Designing a minibinder against arylacetamide deacetylase-like 3

The target is arylacetamide deacetylase-like 3 from Episquamata, or possibly one domain of it.

Target sequence: YRLSPEHPFPTQWEDCLTATVHFMKHAEEHGVDPSQIVIGGDSAGGNFATVITQELLRRPGLPKLRGQVLIYPGVQALDFNLPSYQQNAAIPILFQESVVFYGLKFLLRDSSLTNDILRGSHVPDEFRQKYEKWLSVDNIPEQFKRRGYQRRPLGPYKAEVHHQVPDLLTASFSSLLVEDELLRRFPETFIASCEYDVLRDDSLLYKKRLEDNGVKVRWFHATQGFHGIINLCYMNIVRFPDGVEILEKASEFIRDL

Starting binder sequence: METKKFKFIVNDEDVADELAELILDVLEESKSIDYILKAEYDDDSNDTKIEFELPYEGDEEQEDEARSVLASILEDIIDTIIEEAEKNQ

Structure prediction before any mutation:
Amino acid sequence: YRLSPEHPFPTQWEDCLTATVHFMKHAEEHGVDPSQIVIGGDSAGGNFATVITQELLRRPGLPKLRGQVLIYPGVQALDFNLPSYQQNAAIPILFQESVVFYGLKFLLRDSSLTNDILRGSHVPDEFRQKYEKWLSVDNIPEQFKRRGYQRRPLGPYKAEVHHQVPDLLTASFSSLLVEDELLRRFPETFIASCEYDVLRDDSLLYKKRLEDNGVKVRWFHATQGFHGIINLCYMNIVRFPDGVEILEKASEFIRDL
Amino acid sequence: METKKFKFIVNDEDVADELAELILDVLEESKSIDYILKAEYDDDSNDTKIEFELPYEGDEEQEDEARSVLASILEDIIDTIIEEAEKNQ
């Protein structure tokens, strides 16, 4: 029962999940094999796809997803100082502060919190210590850290910020935090990452978590790519080969399932 | 010193010339960076393949400048894409 929604997340997520469940239950009525359903998305859509995958596994009696396709997904909102965030902070289309600003607008939270969240002031020390194992830059391959990475100091913890954005520290928003037991049950996954993207290292961390839990991951890294590149491959005037290749590699993954 | 290559394709000779000039202006403003800029037009497809190379490994100052140059070039490409999309409305 929703009497007075103050937090539309997870309400928007629940609506997407409801539609997904309805489609899966009625797939044969539409000529769709329910055992061959793949979920996917890019950017925020990639986040929704893997969060929905997580929830479907928690619910008994649903068809199992055959795979997931995650194109530069956002998977954590705890640490905005990973090497890719530092290296690509000023790269168009997705600036570092835009990740936090639009995330807050999506959750219908006060966007004035953006700078505090960028500094990590929303994360209690014990929480940061608990998830260090998955967020540590030690989980990122060395070739992605060569370009002058230096860990920048965190801002002070601010309880008033933390209490306004509790969703950011949950697996329902930060899918990187899903426990090992559930993650082992995730379907075969395709991940695309772009070199010039603040979200590059989110993908690298998620890839490692999935692989450490025995999930088969096919990974494509677009070495000349940037966030949003697949949207530009529809343009007749300017084309980026790496954007086309992301889509070709995703299609190959789906065909090979 | 290592370099990174960036490639993209422009399907309009006038737009390709404009972009090449914008990219060259950015590269020349950064006088401490060695660069390569190539453009190859194919009359059959009307495609121009634009490729540039930047030093992306080196001392901290060169890497910072190359990163700034790349950001400026990408901004010019995106602005051109938006501008051309508006003309075709």
């Amino acid at each position: 029962y929703r009497l007075s929604p103050e937090h539309p997340f997870p309400t928007q997520w629940e609506d997407c999940l409801t539609a997904t469940v309805h489609f899966m239950k009625h797939a044969e009525e539409h000529g769709v094999d329910p055992s061959q359903i793949v979920i996917g998305g890019d950017s925020a859509g990639g986040n929704f796809a893997t969060v929905i995958t997580q929830e479907l596994l928690r619910r008994p009696g649903l068809p199992k997803l055959r795979g997931q396709v995650l194109i530069y997904p956002g998977v954590q909102a705890l640490d905005f100082n990973l090497p890719s965030y530092q290296q690509n902070a000023a790269i168009p289309i997705l600036f570092q502060e835009s990740v936090v600003f639009y995330g807050l607008k999506f959750l219908l939270r006060d966007s004035s919190l953006t700078n505090d969240i960028l500094r990590g002031s929303h994360v209690p020390d014990e929480f940061r210590q608990k998830y260090e194992k998955w967020l540590s830059v030690d989980n990122i391959p060395e070739q992605f850290k060569r370009r002058g990475y230096q860990r920048r100091p965190l801002g002070p913890y601010k309880a008033e910020v933390h209490h306004q954005v509790p969703d950011l520290l949950t697996a329902s928003f930060s899918s990187l935090l899903v426990e090992d037991e559930l993650l082992r049950r995730f379907p075969e996954t395709f991940i695309a990452s772009c070199e010039y993207d603040v979200l590059r290292d989110d993908s690298l961390l998620y890839k490692k978590r999935l692989e450490d839990n025995g999930v088969k991951v096919r990974w494509f890294h677009a070495t000349q790519g940037f966030h949003g590149i697949i949207n530009l491959c529809y343009m007749n005037i300017v084309r980026f080969p790496d954007g086309v290749e992301i889509l070709e590699k995703a299609s190959e993954f789906i065909r090979d399932l | 010193m290592e370099t990174k290559k960036f490639k993209f394709i422009v399907n309009d000779e006038d737009v390709a010339d404009e972009l090449a000039e914008l990219i060259l202006d950015v590269l020349e403003e950064s006088k401490s960076i060695d660069y390569i800029l190539k453009a190859e037009y194919d009359d059959d497809s009307n495609d121009t393949k634009i490729e540039f190379e930047l030093p992306y490994e080196g001392d901290e100052e060169q890497e910072d400048e190359a990163r700034s140059v790349l950001a400026s070039i990408l901004e010019d490409i995106i602005d051109t894409i938006i501008e051309e999309a508006e003309k075709n409305q």

All structures and binding effects here are computed, not measured, with each verdict resting on how the predicted interface scores.

1. The starting binder is the first reference. Its Phe6 lies against target Tyr196 and Gln224, its Phe8 touches target Phe240, and its Asp47 forms a salt bridge with target Arg239. What happens with Phe6→Glu, Phe8→Tyr and Asp47→Glu? Result: The variant scores far below the reference and cannot be placed reliably on the target. Exchanging a large nonpolar side chain for a charge at position 6 is a plausible cause, though the mutations are not separated.

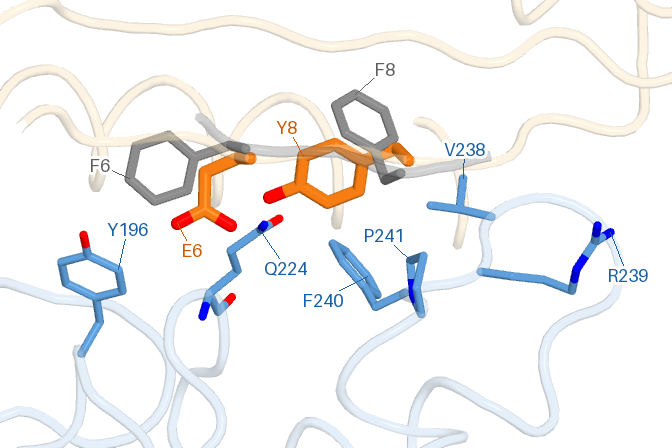
Phe8→Tyr and Phe6→Glu overlaid on the reference pose, with old side chains gray, new ones orange, and target residues, including Tyr196, Gln224 and Phe240, blue. In every panel, a dashed line is a polar contact in that particular model; the discussion ignores those that don't recur across predictions.

2. Further along the first strand from Phe6 and its target partners Tyr196 and Gln224, binder Ile9 and loop residue Asn11 make backbone hydrogen bonds to target Arg239 and Ile237, respectively. How do Phe6→Thr, Ile9→Tyr and Asn11→Tyr fare? Result: Predicted binding is greatly reduced. No dependable arrangement emerges, so contacts cannot explain why, but threonine may be too small and polar to replace the ring.

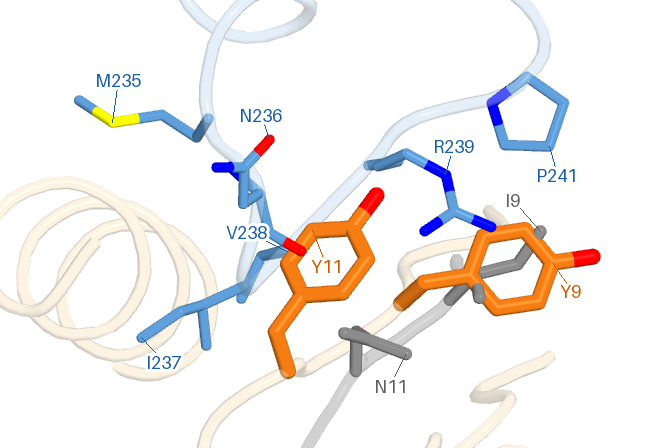
Ile9→Tyr and Asn11→Tyr overlaid on the reference pose near target Ile237, Arg239 and Pro241.

3. Binder Asp47 pairs with target Arg239, and Arg67, in the binder's second helix, rests against target Gln87. What follows from Asp47→Glu and Arg67→Gln? Result: Predicted binding is essentially unchanged, and the reference stays. Glu47 keeps the salt bridge, while Gln67 hydrogen-bonds to the backbone of target Gln87. Either acidic side chain appears able to reach the target's arginine.

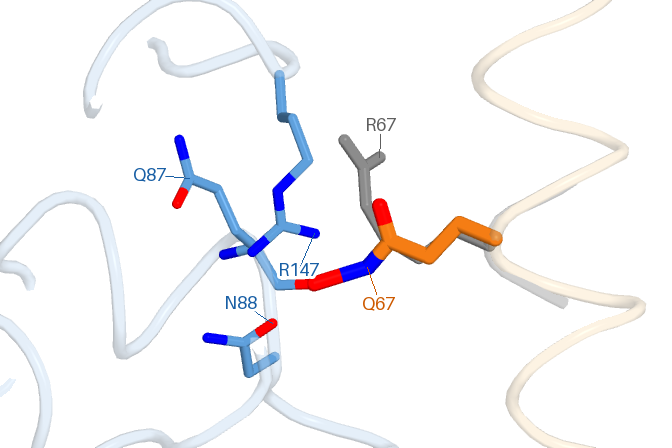
Arg67→Gln beside target Gln87, Asn88 and Arg147.

4. The backbone of binder Lys5 hydrogen-bonds to target Gln224, and Glu84, late in the second helix, touches target Ile237. What do Lys5→Arg and Glu84→Ile do? Result: The pair is predicted to be tolerated, scoring about level, and is not kept. Both contacts persist, probably because a backbone bond needs no particular side chain and the contact at 84 needs no charge.

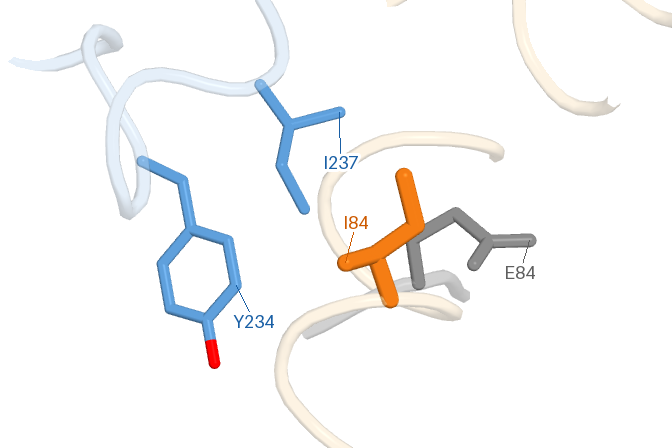
Glu84→Ile near target Tyr234 and Ile237.

5. On the first strand, binder Phe8 meets target Phe240 and binder Val10 meets target Val238. How does the interface respond to Phe8→Trp and Val10→Met? Result: The modelled interface deteriorates sharply, leaving the binder's position uncertain. Both replacements are larger, so either might crowd the strand away from the target.

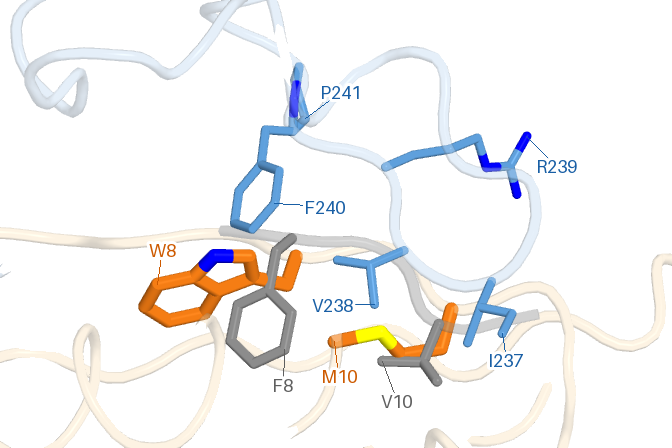
Phe8→Trp and Val10→Met overlaid on the reference pose near target Val238 and Phe240.

6. Binder Lys4 grazes target Glu195 and Tyr196, binder Ile9 lies along target Arg239, and Leu70 of the second helix contacts target Tyr196. What comes of Lys4→Trp, Ile9→Glu and Leu70→Tyr? Result: The variant scores about the same as the reference, which stands. Trp4 contacts target Arg147 and Tyr196, Glu9 adds a salt bridge to target Arg239, and Tyr70 spans target Ile91 and Tyr196. These additions do not explain the flat outcome.

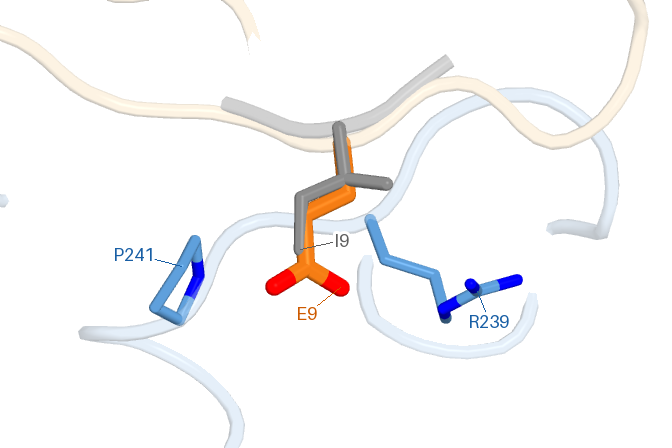
Ile9→Glu beside target Arg239 and Pro241.

7. Binder Lys5 bonds through its backbone to target Gln224. In the second helix, Glu63 has no steady partner and Ala71 brushes target Ala90, Ile91 and Pro92. What is the effect of Lys5→Gln, Glu63→Trp and Ala71→Lys? Result: The variant is inferior by the score. Gln5 loses the hydrogen bond, and Trp63 and Lys71 only skim the target. The missing bond, or a charge beside a nonpolar target loop, may be responsible.

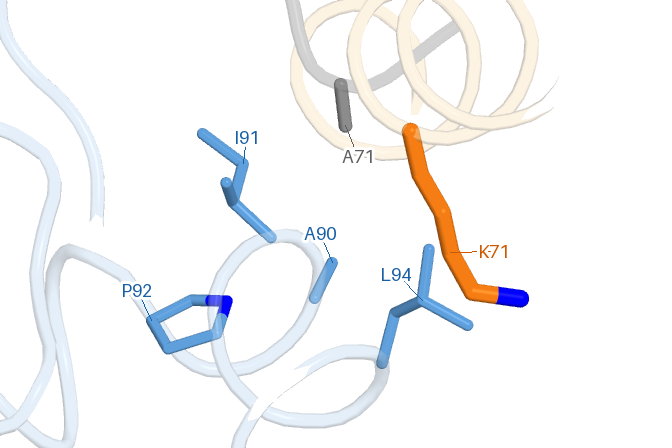
Ala71→Lys near target Ala90, Ile91 and Pro92.

8. Binder Phe6 sits against target Tyr196 and Gln224, whereas binder Glu63 makes no lasting contact. Where do Phe6→Ala and Glu63→Pro leave the design? Result: They are predicted to be severely damaging, and no trustworthy placement remains. Alanine removes most of a packing side chain and proline can disrupt a helix, so either could be the cause.

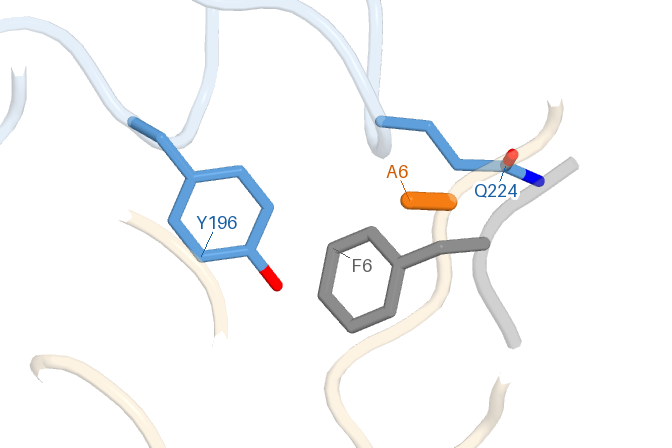
Phe6→Ala overlaid on the reference pose beside target Tyr196 and Gln224.

9. Binder Asp47 pairs with target Arg239, while Ile77 and Ile81 of the second helix touch target Phe240 and Val238, respectively. How do Asp47→Phe, Ile77→Ala and Ile81→Val compare? Result: Predicted binding is reduced. All three still reach their partners, and Val81 also meets target Asn236, but the salt bridge is gone. That loss and thinner nonpolar packing may both contribute.

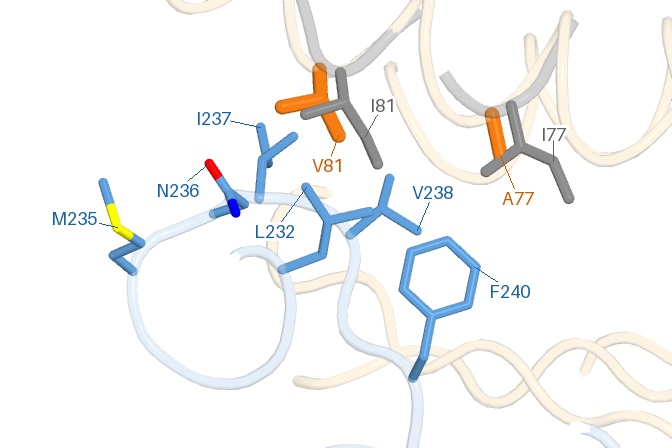
Ile81→Val and Ile77→Ala near target Asn236, Val238 and Phe240.

10. Binder Ala71 lightly touches target Ala90, Ile91 and Pro92, and binder Ile81 rests on target Val238. What about Ala71→Met and Ile81→Tyr? Result: This variant scores below the reference. Met71 settles against target Ala90 and Ile91, while Tyr81 reaches target Leu232 and Met235 and hydrogen-bonds to the backbone of target Asn231. Binder Val15, however, leaves target Ile237, suggesting that the extra bulk shifts the fit elsewhere.

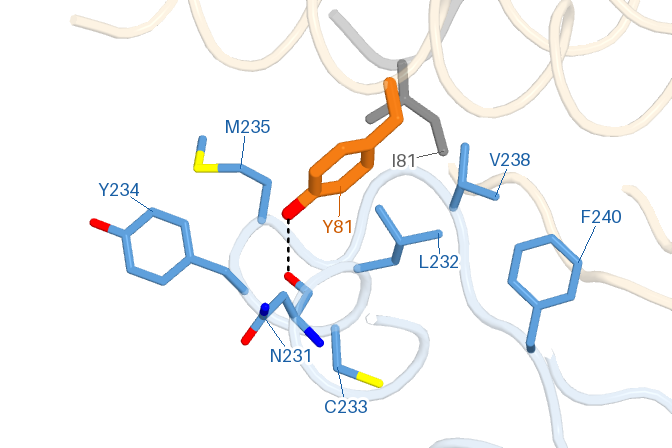
Ile81→Tyr among target Asn231, Leu232, Met235 and Val238.

11. Along the binder's second helix, Arg67 contacts target Gln87, Ile78 contacts target Pro92 and Ile93, and Ile81 contacts target Val238. What follows from Arg67→Lys, Ile78→Leu and Ile81→Ser? Result: The modelled interface deteriorates. Lys67 hardly reaches the target, Leu78 trades target Pro92 for Leu232, and Ser81 offers target Val238 a small polar group. Poorer packing may be the cause, along with repulsion between binder Lys4 and target Arg146, now close together.

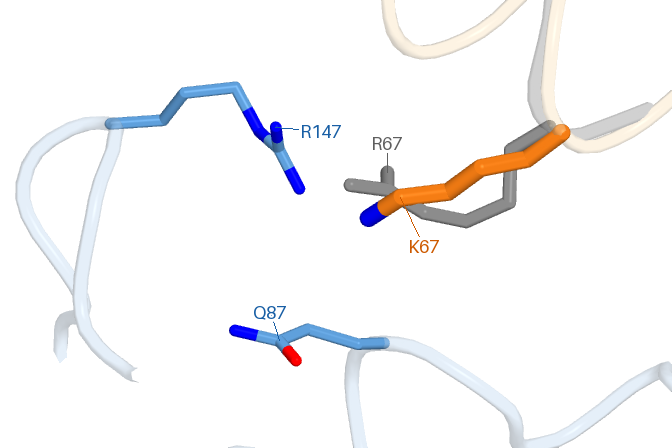
Arg67→Lys beside target Gln87 and Arg147.

12. Binder Asp47 pairs with target Arg239. Target Tyr196 is touched faintly by the binder's loop residue Tyr56 and more fully by its Leu70. What do Asp47→Glu, Tyr56→Glu and Leu70→Phe produce? Result: The variant scores above the reference and replaces it. Glu47 retains the salt bridge, Glu56 has no steady contact, and Phe70 spans target Ile91 and Tyr196. Binder Asn11 and Asp12 also pack against target Ile237. The broader ring may help, but Tyr70 makes similar contacts in trial 6 without a net gain, so credit remains uncertain.

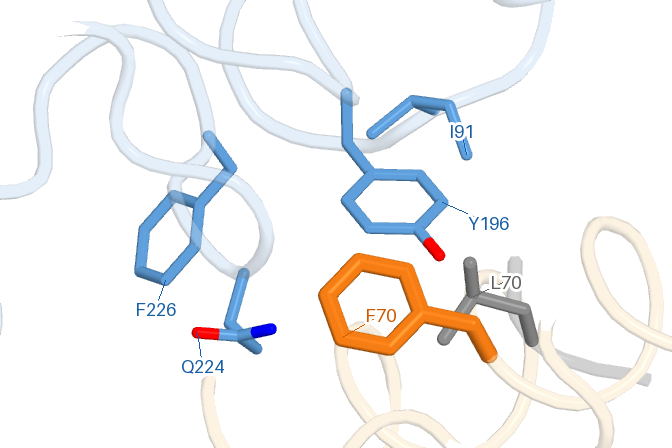
Leu70→Phe among target Ile91, Tyr196 and Phe226.

13. In the new reference, binder Phe6 still meets target Tyr196 and Gln224, and binder Glu47 pairs with target Arg239. How do Phe6→Met and Glu47→Asp fare? Result: Predicted binding is about unchanged, and neither mutation is adopted here. Met6 keeps both partners and adds target Phe226 and Phe240, while Asp47 preserves the salt bridge. Unlike glutamate, threonine or alanine, methionine seems to supply enough nonpolar bulk to replace the ring.

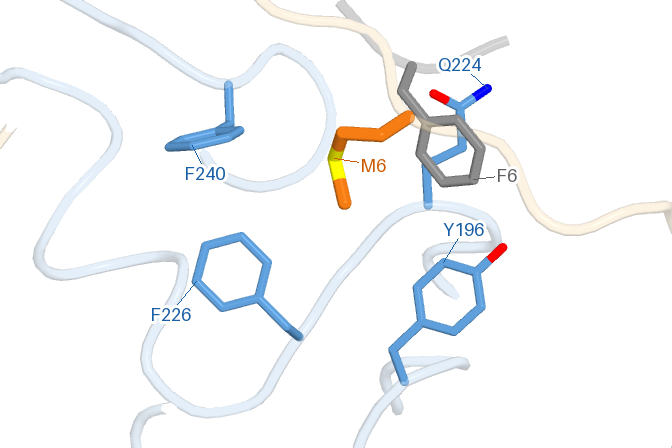
Phe6→Met among target Tyr196, Gln224, Phe226 and Phe240.

14. Binder Phe6 contacts target Tyr196 and Gln224, while binder Ile9 lies against target Arg239 and Pro241. What happens with Phe6→Met and Ile9→Tyr? Result: The variant is superior by the score and becomes the reference. Met6 nestles among target Tyr196, Phe226 and Phe240, and Tyr9 keeps the old contacts, including the backbone bond. The backbones of binder Lys5 and Lys7 gain bonds to target Tyr196 and Gln224, respectively. Comparison with trial 13 hints that tyrosine's flat ring suits the arginine and proline surface, although position 47 also differs.

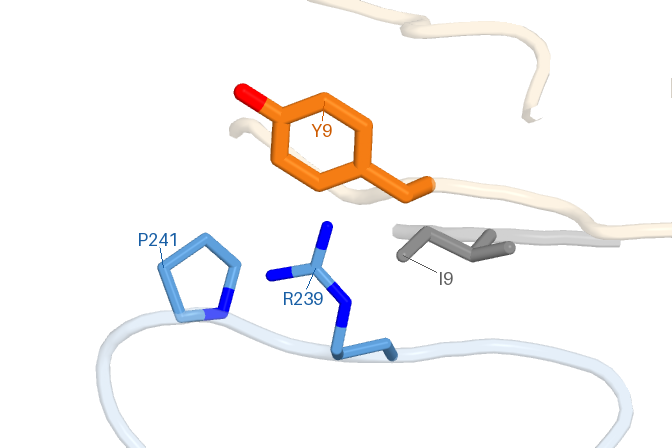
Ile9→Tyr beside target Arg239 and Pro241.

15. Binder Lys5 now bonds to target Tyr196, binder Val15 in the first helix touches target Ile237, and binder Ile77 grazes target Phe240. What is the effect of Lys5→Asn, Val15→Leu and Ile77→Trp? Result: The set is predicted to be highly damaging. Asn5 bonds to target Gln224 instead, Leu15 makes only faint contact, and Trp77 presses against target Phe240. Binder Met6, Phe8 and Phe70 lose target Phe226, Val238 and Ile91, respectively, perhaps because the large tryptophan displaces neighbouring packing.

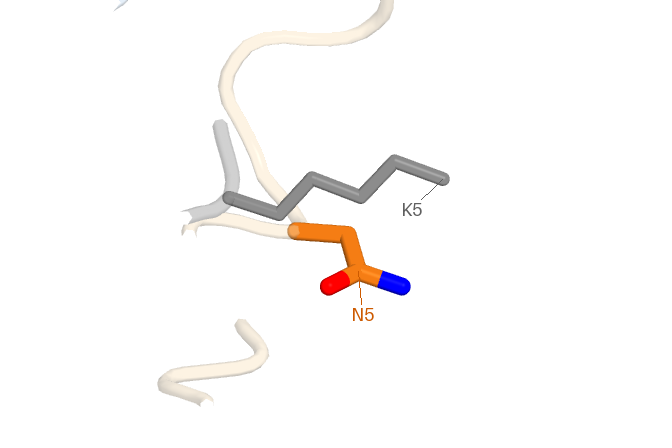
Lys5→Asn with the old binder overlaid on the new pose, and no target residue near enough to draw.

16. Binder Asn11 hydrogen-bonds to the backbones of target Asn236 and Ile237, Lys49 on the third strand has no steady partner, and binder Glu63 brushes target Arg147. What comes of Asn11→Glu, Lys49→Glu and Glu63→Met? Result: Predicted binding is improved, and all three mutations enter the reference. Neither new glutamate holds a contact, and Met63 only skims target Arg147 and Gly148. Elsewhere, binder Arg67 bonds to the backbone of target Gly148, and binder Ile78 and Ile81 gain target Leu232 and Ile237, respectively. The mutated residues' contacts do not explain the gain, which may reflect a better-seated helix.

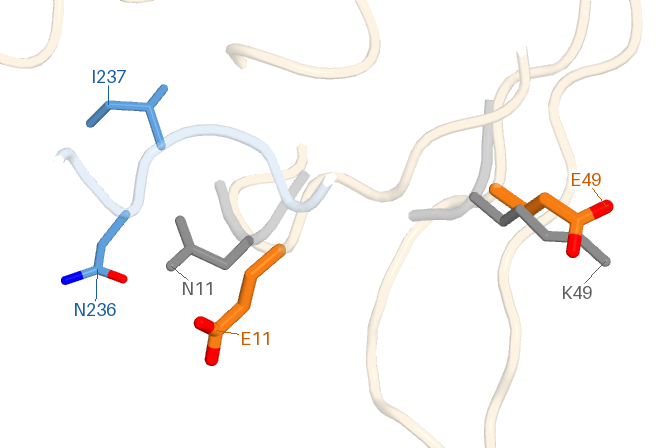
Asn11→Glu and Lys49→Glu, shown with target Asn236 and Ile237.

17. Binder Arg67 touches target Gln87 and bonds to the backbones of target Arg147 and Gly148, while binder Leu74 sits among target Ile91, Pro92 and Phe226. How do Arg67→Gln and Leu74→Lys fare? Result: The variant scores far below the reference. Gln67 bonds to the backbone of target Gln87 instead, Lys74 loses target Pro92, and binder Met6 loses target Tyr196 and Phe240. A charge in the nonpolar patch is the likelier cause, since Gln67 is tolerated in trial 3, though the arginine now has more to lose.

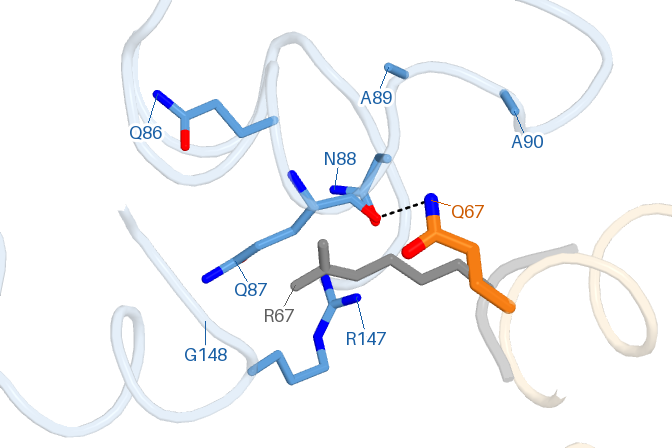
Arg67→Gln near target Gln87, Arg147 and Gly148.

The best design overall comes from trial 16. It scores far above the start, has a confidently predicted interface, and carries Phe6→Met, Ile9→Tyr, Asn11→Glu, Asp47→Glu, Lys49→Glu, Tyr56→Glu, Glu63→Met and Leu70→Phe.

Final binder sequence: METKKMKFYVEDEDVADELAELILDVLEESKSIDYILKAEYDDDSNETEIEFELPEEGDEEQMDEARSVFASILEDIIDTIIEEAEKNQ

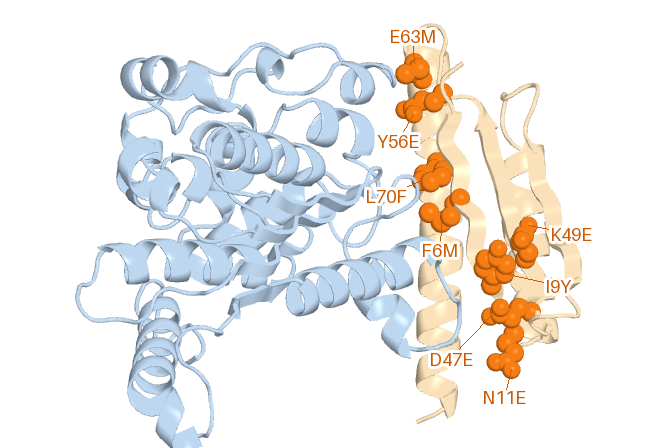
The whole final complex, with the target pale blue, the binder pale orange, and side chains that differ from the start as orange spheres.

For this target, the predictions favor an interface carried by the binder's first strand and second helix. The strand makes backbone hydrogen bonds at positions 5, 7 and 9. It does best with a large nonpolar side chain at 6, phenylalanine or methionine, beside target Tyr196, phenylalanine at 8 against target Phe240, and probably tyrosine at 9 over target Arg239 and Pro241. On the third strand, either acidic residue at 47 pairs with that same arginine.

Along the helix, the predictions favor a nonpolar face: Phe70 against target Ile91 and Tyr196, Leu74 and Ile78 against target Pro92 and Phe226, and Ile81 against target Leu232, Met235 and Val238. Binder Arg67 adds hydrogen bonds to the target backbone. The changes to avoid, all inferred from combined mutations, are small or charged residues at 6, lysine at 71 or 74, larger rings at 8, and departures from isoleucine at 77 or 81, whether smaller or bulkier.